# Reshaping a minibinder for a Dictyostelium cyclin

The target comes from the cyclin N-terminal domain of putative cyclin-H of Dictyostelium discoideum.

Target sequence: AIIYIKRFYLKNSIMQYGAKLVMLSCLFIACKTEDNHLDIDYYSNITKASPSDITNLEIIILESLNFNLI

Starting minibinder, 87 residues: HNYRRLIRTLLRIFQAFAAFLKSMVKKSPKAIAQLDKLIDKAERKIRAEAKKNPSKKSVEKVLKTIADTADKMEAVVNKALEEAANN

The two are predicted to dock like this:
């Protein structure tokens, strides 16, 4: 996860997406991989981030990883 | 459900974020000290949640701790970058 976070920042221009928003999207992905599925609206309330921002970055992060998560 | 493993993963993600923010202000010892204080406090809280018999509520507390700490860290970084830009 740490390697993928650093690679994502180098690959996608750090200032374009905001470091906090990328981190929050990675946290959301980590919860899903451990079967701790959170409702996106509930997660947005906890983190004070827009639901669409989180899910849009989630897609970008997964695409950058080339779906090698299996 | 391995909540302890999940909390450790969340901690590692937070640590990578924290390292990135510190790299943005590495020329400011004042900002680094402020960030270190925030990071130490957050890590202590997160590790305490992993140390017990963690539950789903423990994970939610960790997520909130990380989000709140990130807000404070961004404020420190933004102020430091504004001060550097004005000098």

The site is mostly helical. Target M23, C26, L27, A30 and C31 offer a nonpolar surface, while target K20, E34, N36 and Y42 supply charges and hydrogen-bonding groups. The binder meets it with helices 1 and 3.

Every structure and binding verdict here comes from computation rather than measurement. Mutations are always in the binder, and each mutant is compared with the parent sequence, the best design so far.

## R12A

Q: If the binder carries R12A, does its predicted binding get stronger?

A: No, it stays about the same, and we keep R12. On helix 1, alanine rests against target I2 just as arginine does, suggesting that this contact needs neither length nor charge.

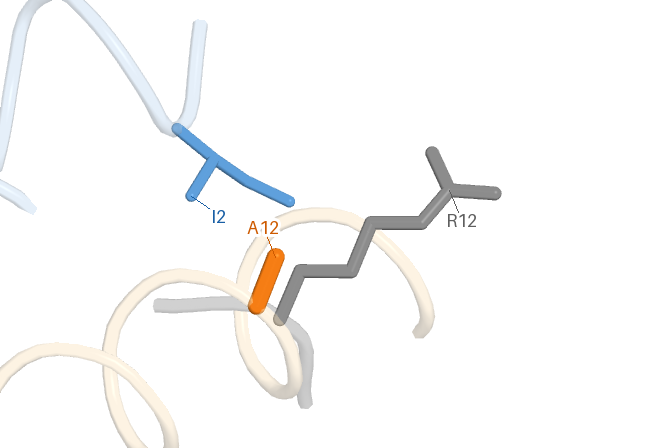
R12A beside target I2, with the old side chain gray, the new one orange and target residues blue. Each close-up shows one of several predicted models, with close polar atoms joined by dashes; some don't hold up in repeat predictions, and the text doesn't count them.

## R5H+A16D+E60W+L63K

Q: R5H+A16D+E60W+L63K is predicted to impair recognition. True?

A: True, modelled recognition suffers, and we drop the mutant. In the parent sequence, R5 pairs with target E34, A16 grazes target I2 and I5, E60 hydrogen-bonds to target Y42, and L63 nestles against target L27, C31 and Y43. The mutant cannot be placed reliably. Burying a lysine at 63 could be costly, but no mutation is isolated.

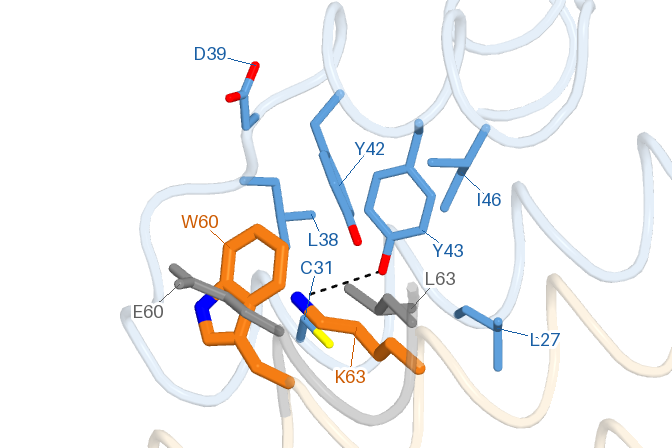
L63K and E60W with target L27, C31, Y42 and Y43.

## R12W

Q: Is R12W favourable or unfavourable for predicted binding?

A: Neither; it looks neutral and is not kept. Tryptophan gives up arginine's contact with target I2 and finds no lasting partner, so its large ring apparently adds little.

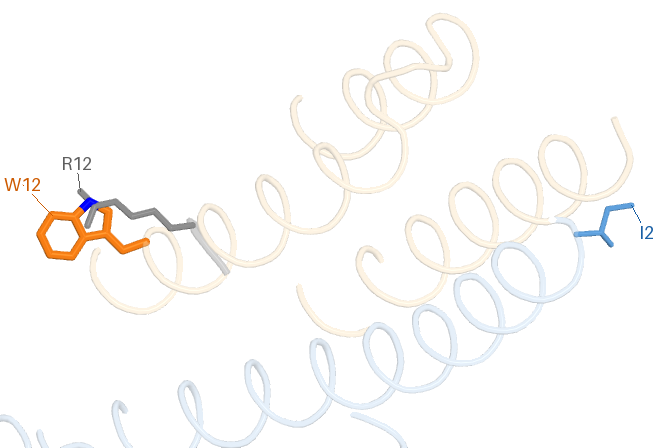
R12W near target I2.

## F17T

Q: Can I order F17T without expecting to lose binding?

A: Yes, predicted binding improves slightly, and F17T joins the parent sequence. Phenylalanine on helix 1 spans target A19, K20 and M23, whereas threonine keeps only M23. Meanwhile, binder L21 reaches target A19, and binder D71 settles against target K20. A smaller side chain may let its neighbours sit closer.

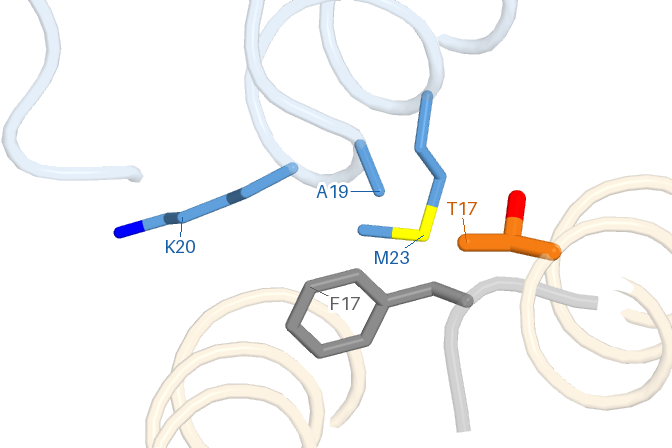
F17T with target A19, K20 and M23.

## H1Y+I13V+A70E+E74H

Q: Does H1Y+I13V+A70E+E74H leave predicted binding better or worse?

A: Far worse, so the parent sequence stands. There, H1 brushes target D35, I13 covers target C26 and L27, and A70 and E74 meet target K20, with E74 also hydrogen-bonding to the target backbone. No dependable pose emerges for the mutant. Shortening I13 or crowding target K20 might contribute.

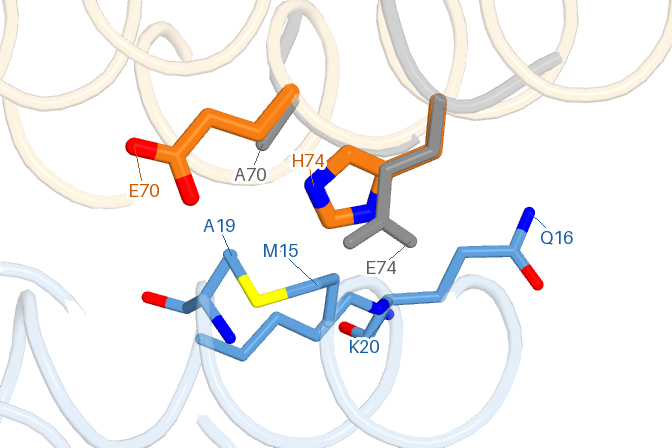
E74H and A70E near target A19 and K20, with the old binder laid onto the new pose.

## F14M

Q: Would carrying F14M strengthen modelled binding?

A: No, it remains about the same, and F14 stays. Both nonpolar side chains only skim target M23 from helix 1, which may be why the exchange matters little.

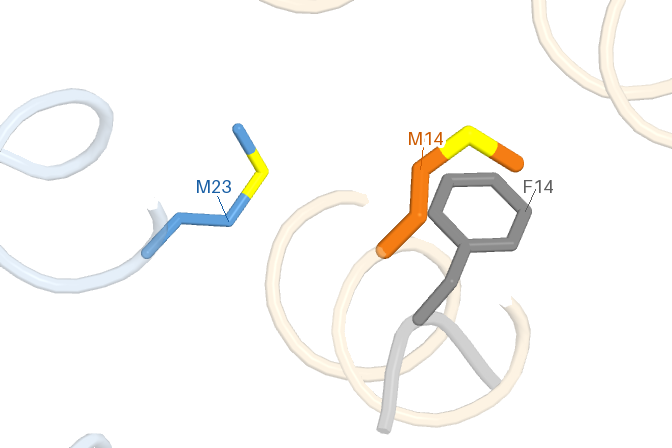
F14M beside target M23.

## L10H+F20L+S23R+E60A

Q: L10H+F20L+S23R+E60A impairs computed recognition. True?

A: True, though only slightly, and we set it aside. Binder H10 retains leucine's contact with target L27 and adds a hydrogen bond to target Y43. Binder L20 reaches target R7, L10 and I14, while A60 bonds to target Y42 through backbone. However, position 23, previously free, now puts arginine near the like charge of target R7. The pose shifts, and binder R5 loses its salt bridge to target E34. These electrostatic costs may outweigh the gains.

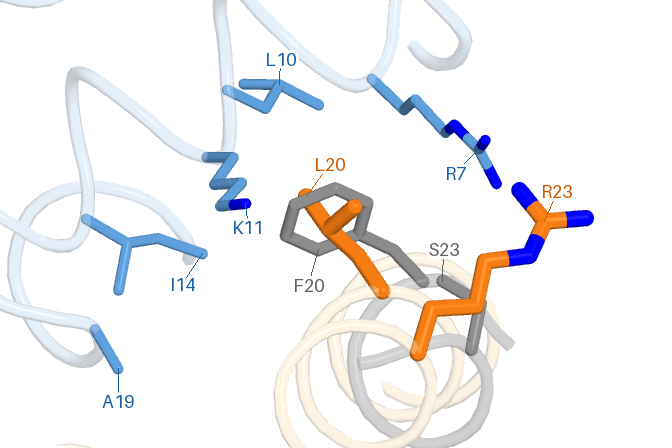
F20L and S23R with target R7, L10 and I14.

## K56Q

Q: Do the predictions rate K56Q favourable or unfavourable for binding?

A: Favourable, and K56Q enters the parent sequence. Lysine on helix 3 only grazes the target loop at N36, H37 and L38, whereas glutamine hydrogen-bonds to N36. Its neutral amide can both donate and accept hydrogen bonds, which plausibly makes it a better partner for asparagine.

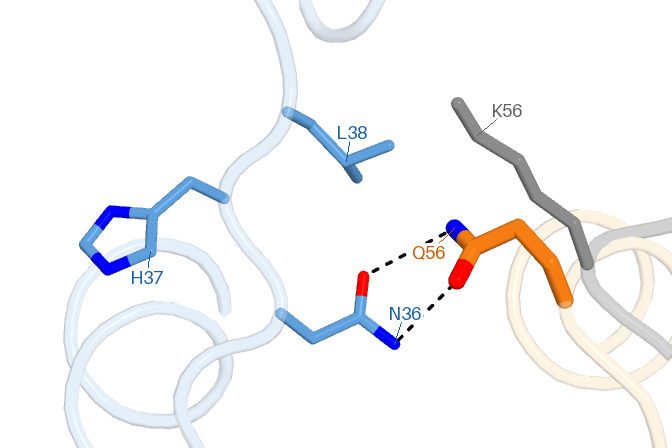
K56Q with target N36, H37 and L38.

## L6V+I13Y+A16Q+A70K

Q: Can I order L6V+I13Y+A16Q+A70K and expect to keep binding?

A: No, predicted binding drops sharply, and we discard it. In the parent sequence, L6 lies against target A30, C31, E34 and N36, I13 against target C26 and L27, A16 against target K6, and A70 against target K20. The mutant's placement is uncertain, so crowding at 13 and repulsion between binder K70 and target K20 remain guesses.

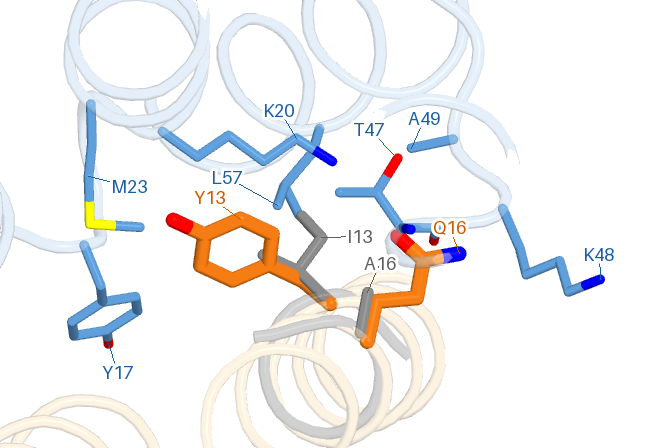
I13Y and A16Q near target Y17, K20, M23 and T47, with the old binder laid onto the new pose.

## R12L

Q: Is modelled binding better or worse with R12L?

A: Neither; it looks about equal, so R12 remains. Leucine fails to hold arginine's contact with target I2. Together with alanine and tryptophan, this suggests that position 12 contributes little.

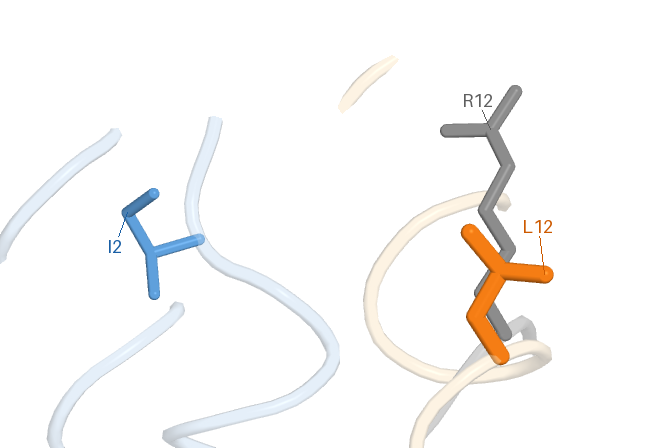
R12L near target I2.

## E82A

Q: If the binder carries E82A, is binding expected to strengthen?

A: No, the prediction hardly moves, and we keep E82. This helix 3 position has no stable target partner as glutamate or alanine, so removing its charge probably costs the interface little.

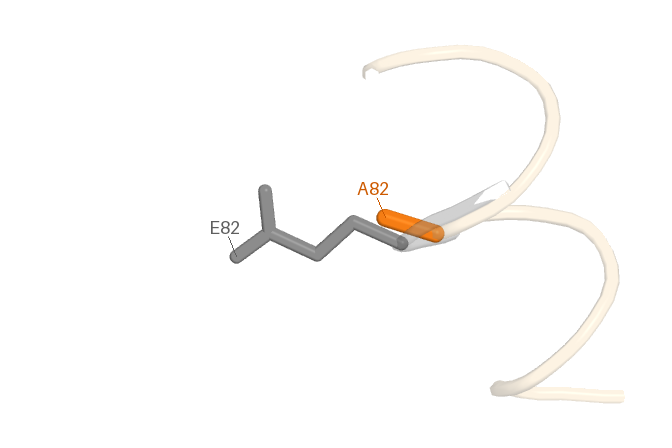
E82A, with no target residue close enough to draw.

## E74D

Q: E74D is predicted to impair recognition. True?

A: Not true; modelled recognition stays steady, and the parent sequence is unchanged. Glutamate on helix 3 leans on target K20 and hydrogen-bonds to its backbone, while the shorter aspartate scarcely reaches it. That bond appears dispensable.

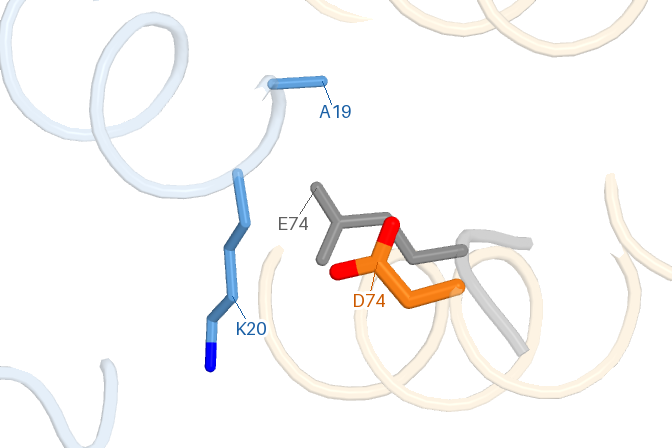
E74D with target A19 and K20.

## N2Y+F14V+E60V+L63W

Q: Is N2Y+F14V+E60V+L63W favourable or unfavourable for computed binding?

A: Strongly unfavourable, and it goes no further. Binder N2 and F14 start with only glancing contacts, but E60 bonds to target Y42, and L63 fits among target L27, C31 and Y43. Tryptophan may be too bulky there, although several mutations and no trustworthy pose leave the cause open.

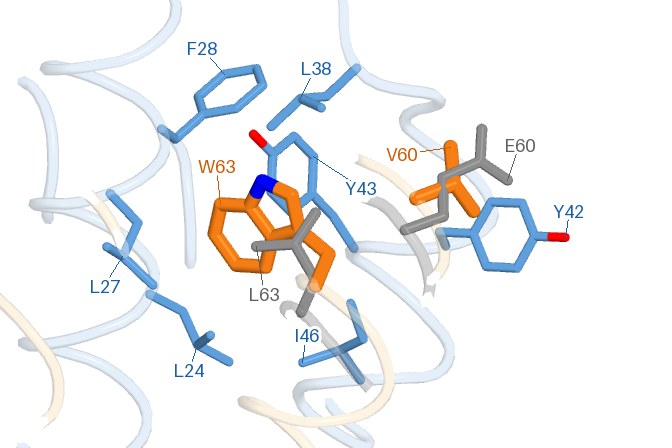
L63W and E60V with target L27, Y42, Y43 and I46.

## Y3H

Q: Can I order Y3H without worrying about a predicted loss?

A: Yes, binding is expected to hold steady, though we do not adopt this mutant. Early in helix 1, either ring merely brushes target N36, so there seems little to gain or lose.

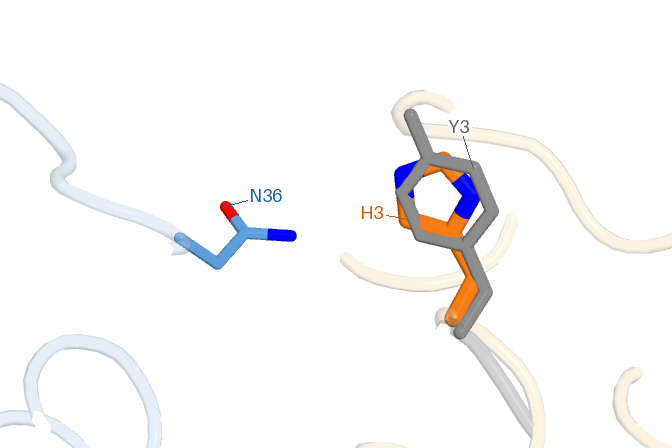
Y3H beside target N36.

## Y3H+T9R+F20T+D68N

Q: Does Y3H+T9R+F20T+D68N leave predicted binding better or worse?

A: Slightly better, and this becomes the parent sequence. Where binder T9 hardly reaches target A30, the long, positive R9 hydrogen-bonds to target T33 and forms a salt bridge with target E34. Further along helix 1, F20 meets only target I14, whereas T20 also meets target L10 and K11. Binder H3 still brushes target N36, and N68 loses a faint contact with target K48. Positions 9 and 20 are plausible contributors, but neither is tested alone.

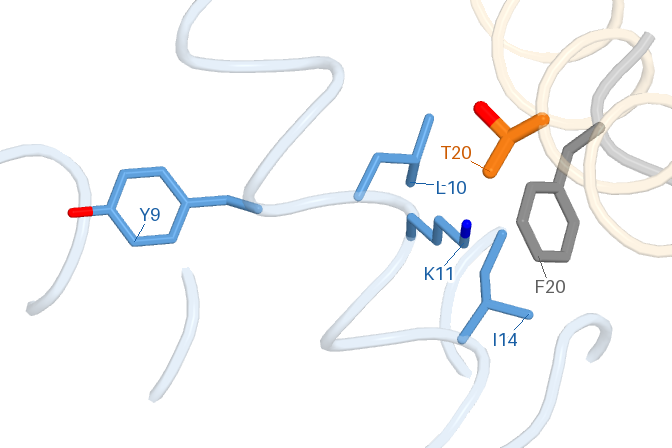
F20T with target Y9, L10, K11 and I14.

## L6V

Q: Would L6V make computed binding stronger?

A: No, it stays about level, and L6 is retained. The shorter valine loses target C31 but still touches target E34 and N36, which appears sufficient at this end of helix 1.

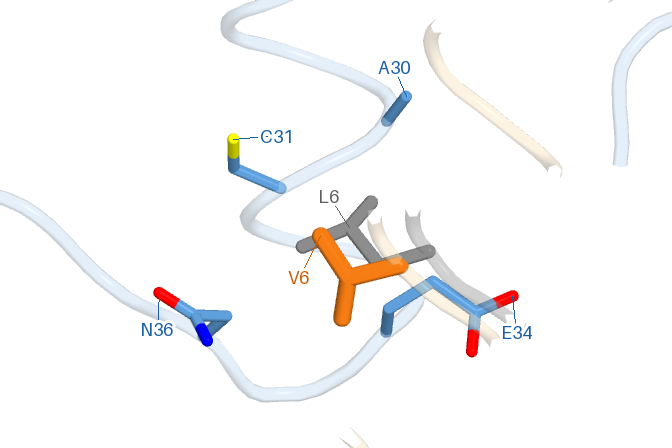
L6V with target A30, C31, E34 and N36.

## T17F

Q: T17F impairs modelled recognition. True?

A: True, recognition is predicted to weaken, so T17 stays. The ring regains target A19 and K20 alongside M23, but the binder shifts, and its T20 loses target L10 and K11. This supports the inference from F17T that a bulky residue here gains contacts at its neighbours' expense.

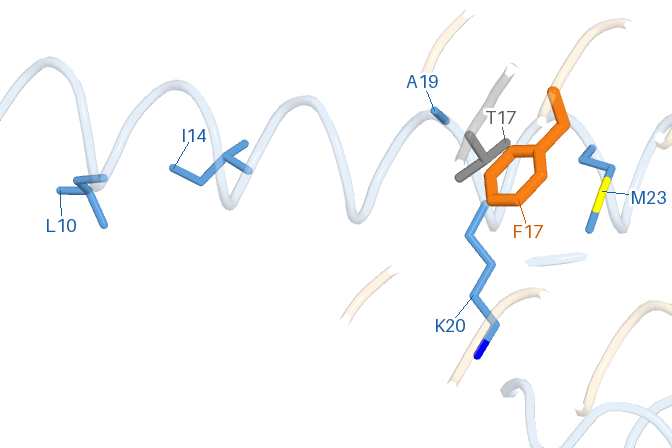
T17F with target L10, A19, K20 and M23.

## L10W+I13Y+T17Y+V59S

Q: Is L10W+I13Y+T17Y+V59S favourable or unfavourable for predicted binding?

A: Very unfavourable, and we leave it behind. Each new ring on helix 1 keeps the old partners and adds more: W10 reaches target C31, Y13 reaches target Y4, and Y17 reaches target A19 and K20. Binder S59, like valine, only skims target N36. Yet the pose moves, and binder T20 loses target L10, K11 and I14. The combined bulk may keep the helix from seating along its length.

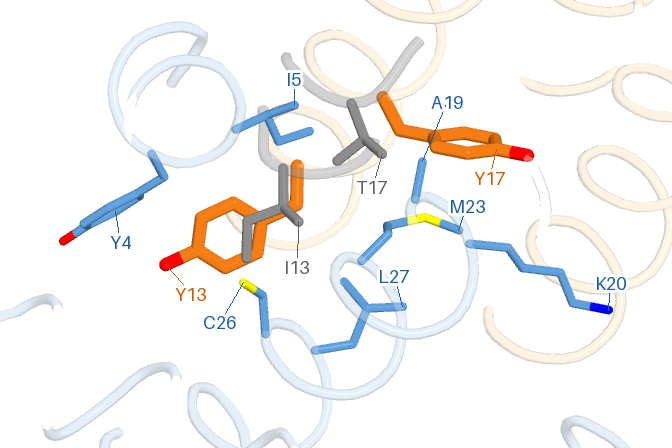
I13Y and T17Y with target Y4, K20, M23, C26 and L27.

## R5K+T17I+E60I+K64Y

Q: Can I order R5K+T17I+E60I+K64Y without expecting weaker binding?

A: Yes, predicted binding holds steady, and the parent sequence stands. Binder K5 preserves the salt bridge to target E34, and I17, branched like threonine, adds target L10 and V22 to M23. Binder I60 gives up the hydrogen bond to target Y42 but lies against target L38, Y42 and I46, while Y64 loosens contact with target I46. Gains and losses may cancel.

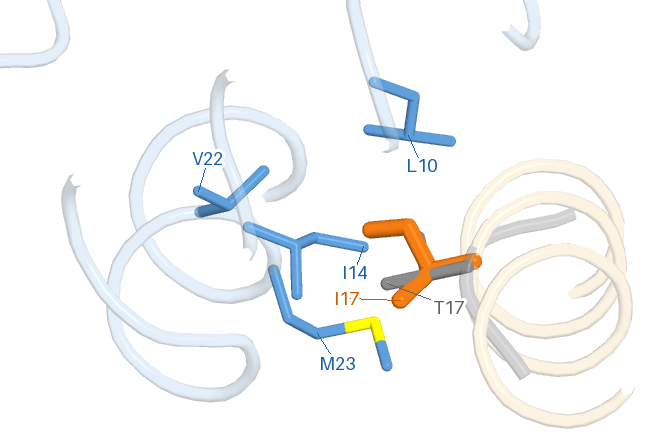
T17I with target L10, I14, V22 and M23.

## What the target wants

The best design carries Y3H+T9R+F17T+F20T+K56Q+D68N. Its predicted binding is far better than that of the starting design, and its interface is modelled with moderate confidence.

Final sequence: HNHRRLIRRLLRIFQATAATLKSMVKKSPKAIAQLDKLIDKAERKIRAEAKKNPSQKSVEKVLKTIANTADKMEAVVNKALEEAANN

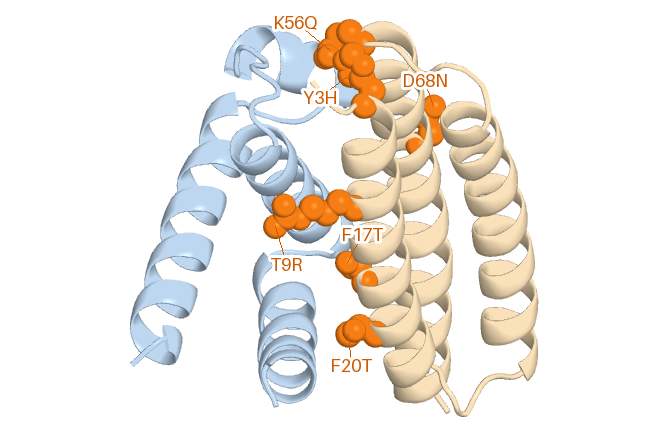
The final complex, with the target pale blue, the binder pale orange and side chains that differ from the start as orange spheres.

The predictions favour a nonpolar centre of moderately sized side chains, with binder L10, I13, L63 and I66 gathered around target L27. Every mutant altering 10, 13 or 63 fares worse, although each carries other mutations too. At binder 17, facing target M23, they favour a compact, branched residue: threonine beats phenylalanine in both directions, and isoleucine is tolerated in combination.

Around that centre, they favour glutamine at binder 56 for target N36. The best design also offers positive side chains at 5 and 9 to target E34, threonine at 20 to target L10, K11 and I14, and A70 and D71 to target K20, though none of these is tested alone. Binder positions 3, 6, 12, 14, 74 and 82 tolerate the single mutations tried.

The predictions argue against an aromatic ring at binder 17. More tentatively, they discourage large rings at 10 and 13, charge or bulk at 63 and 70, and a positive charge beside target R7.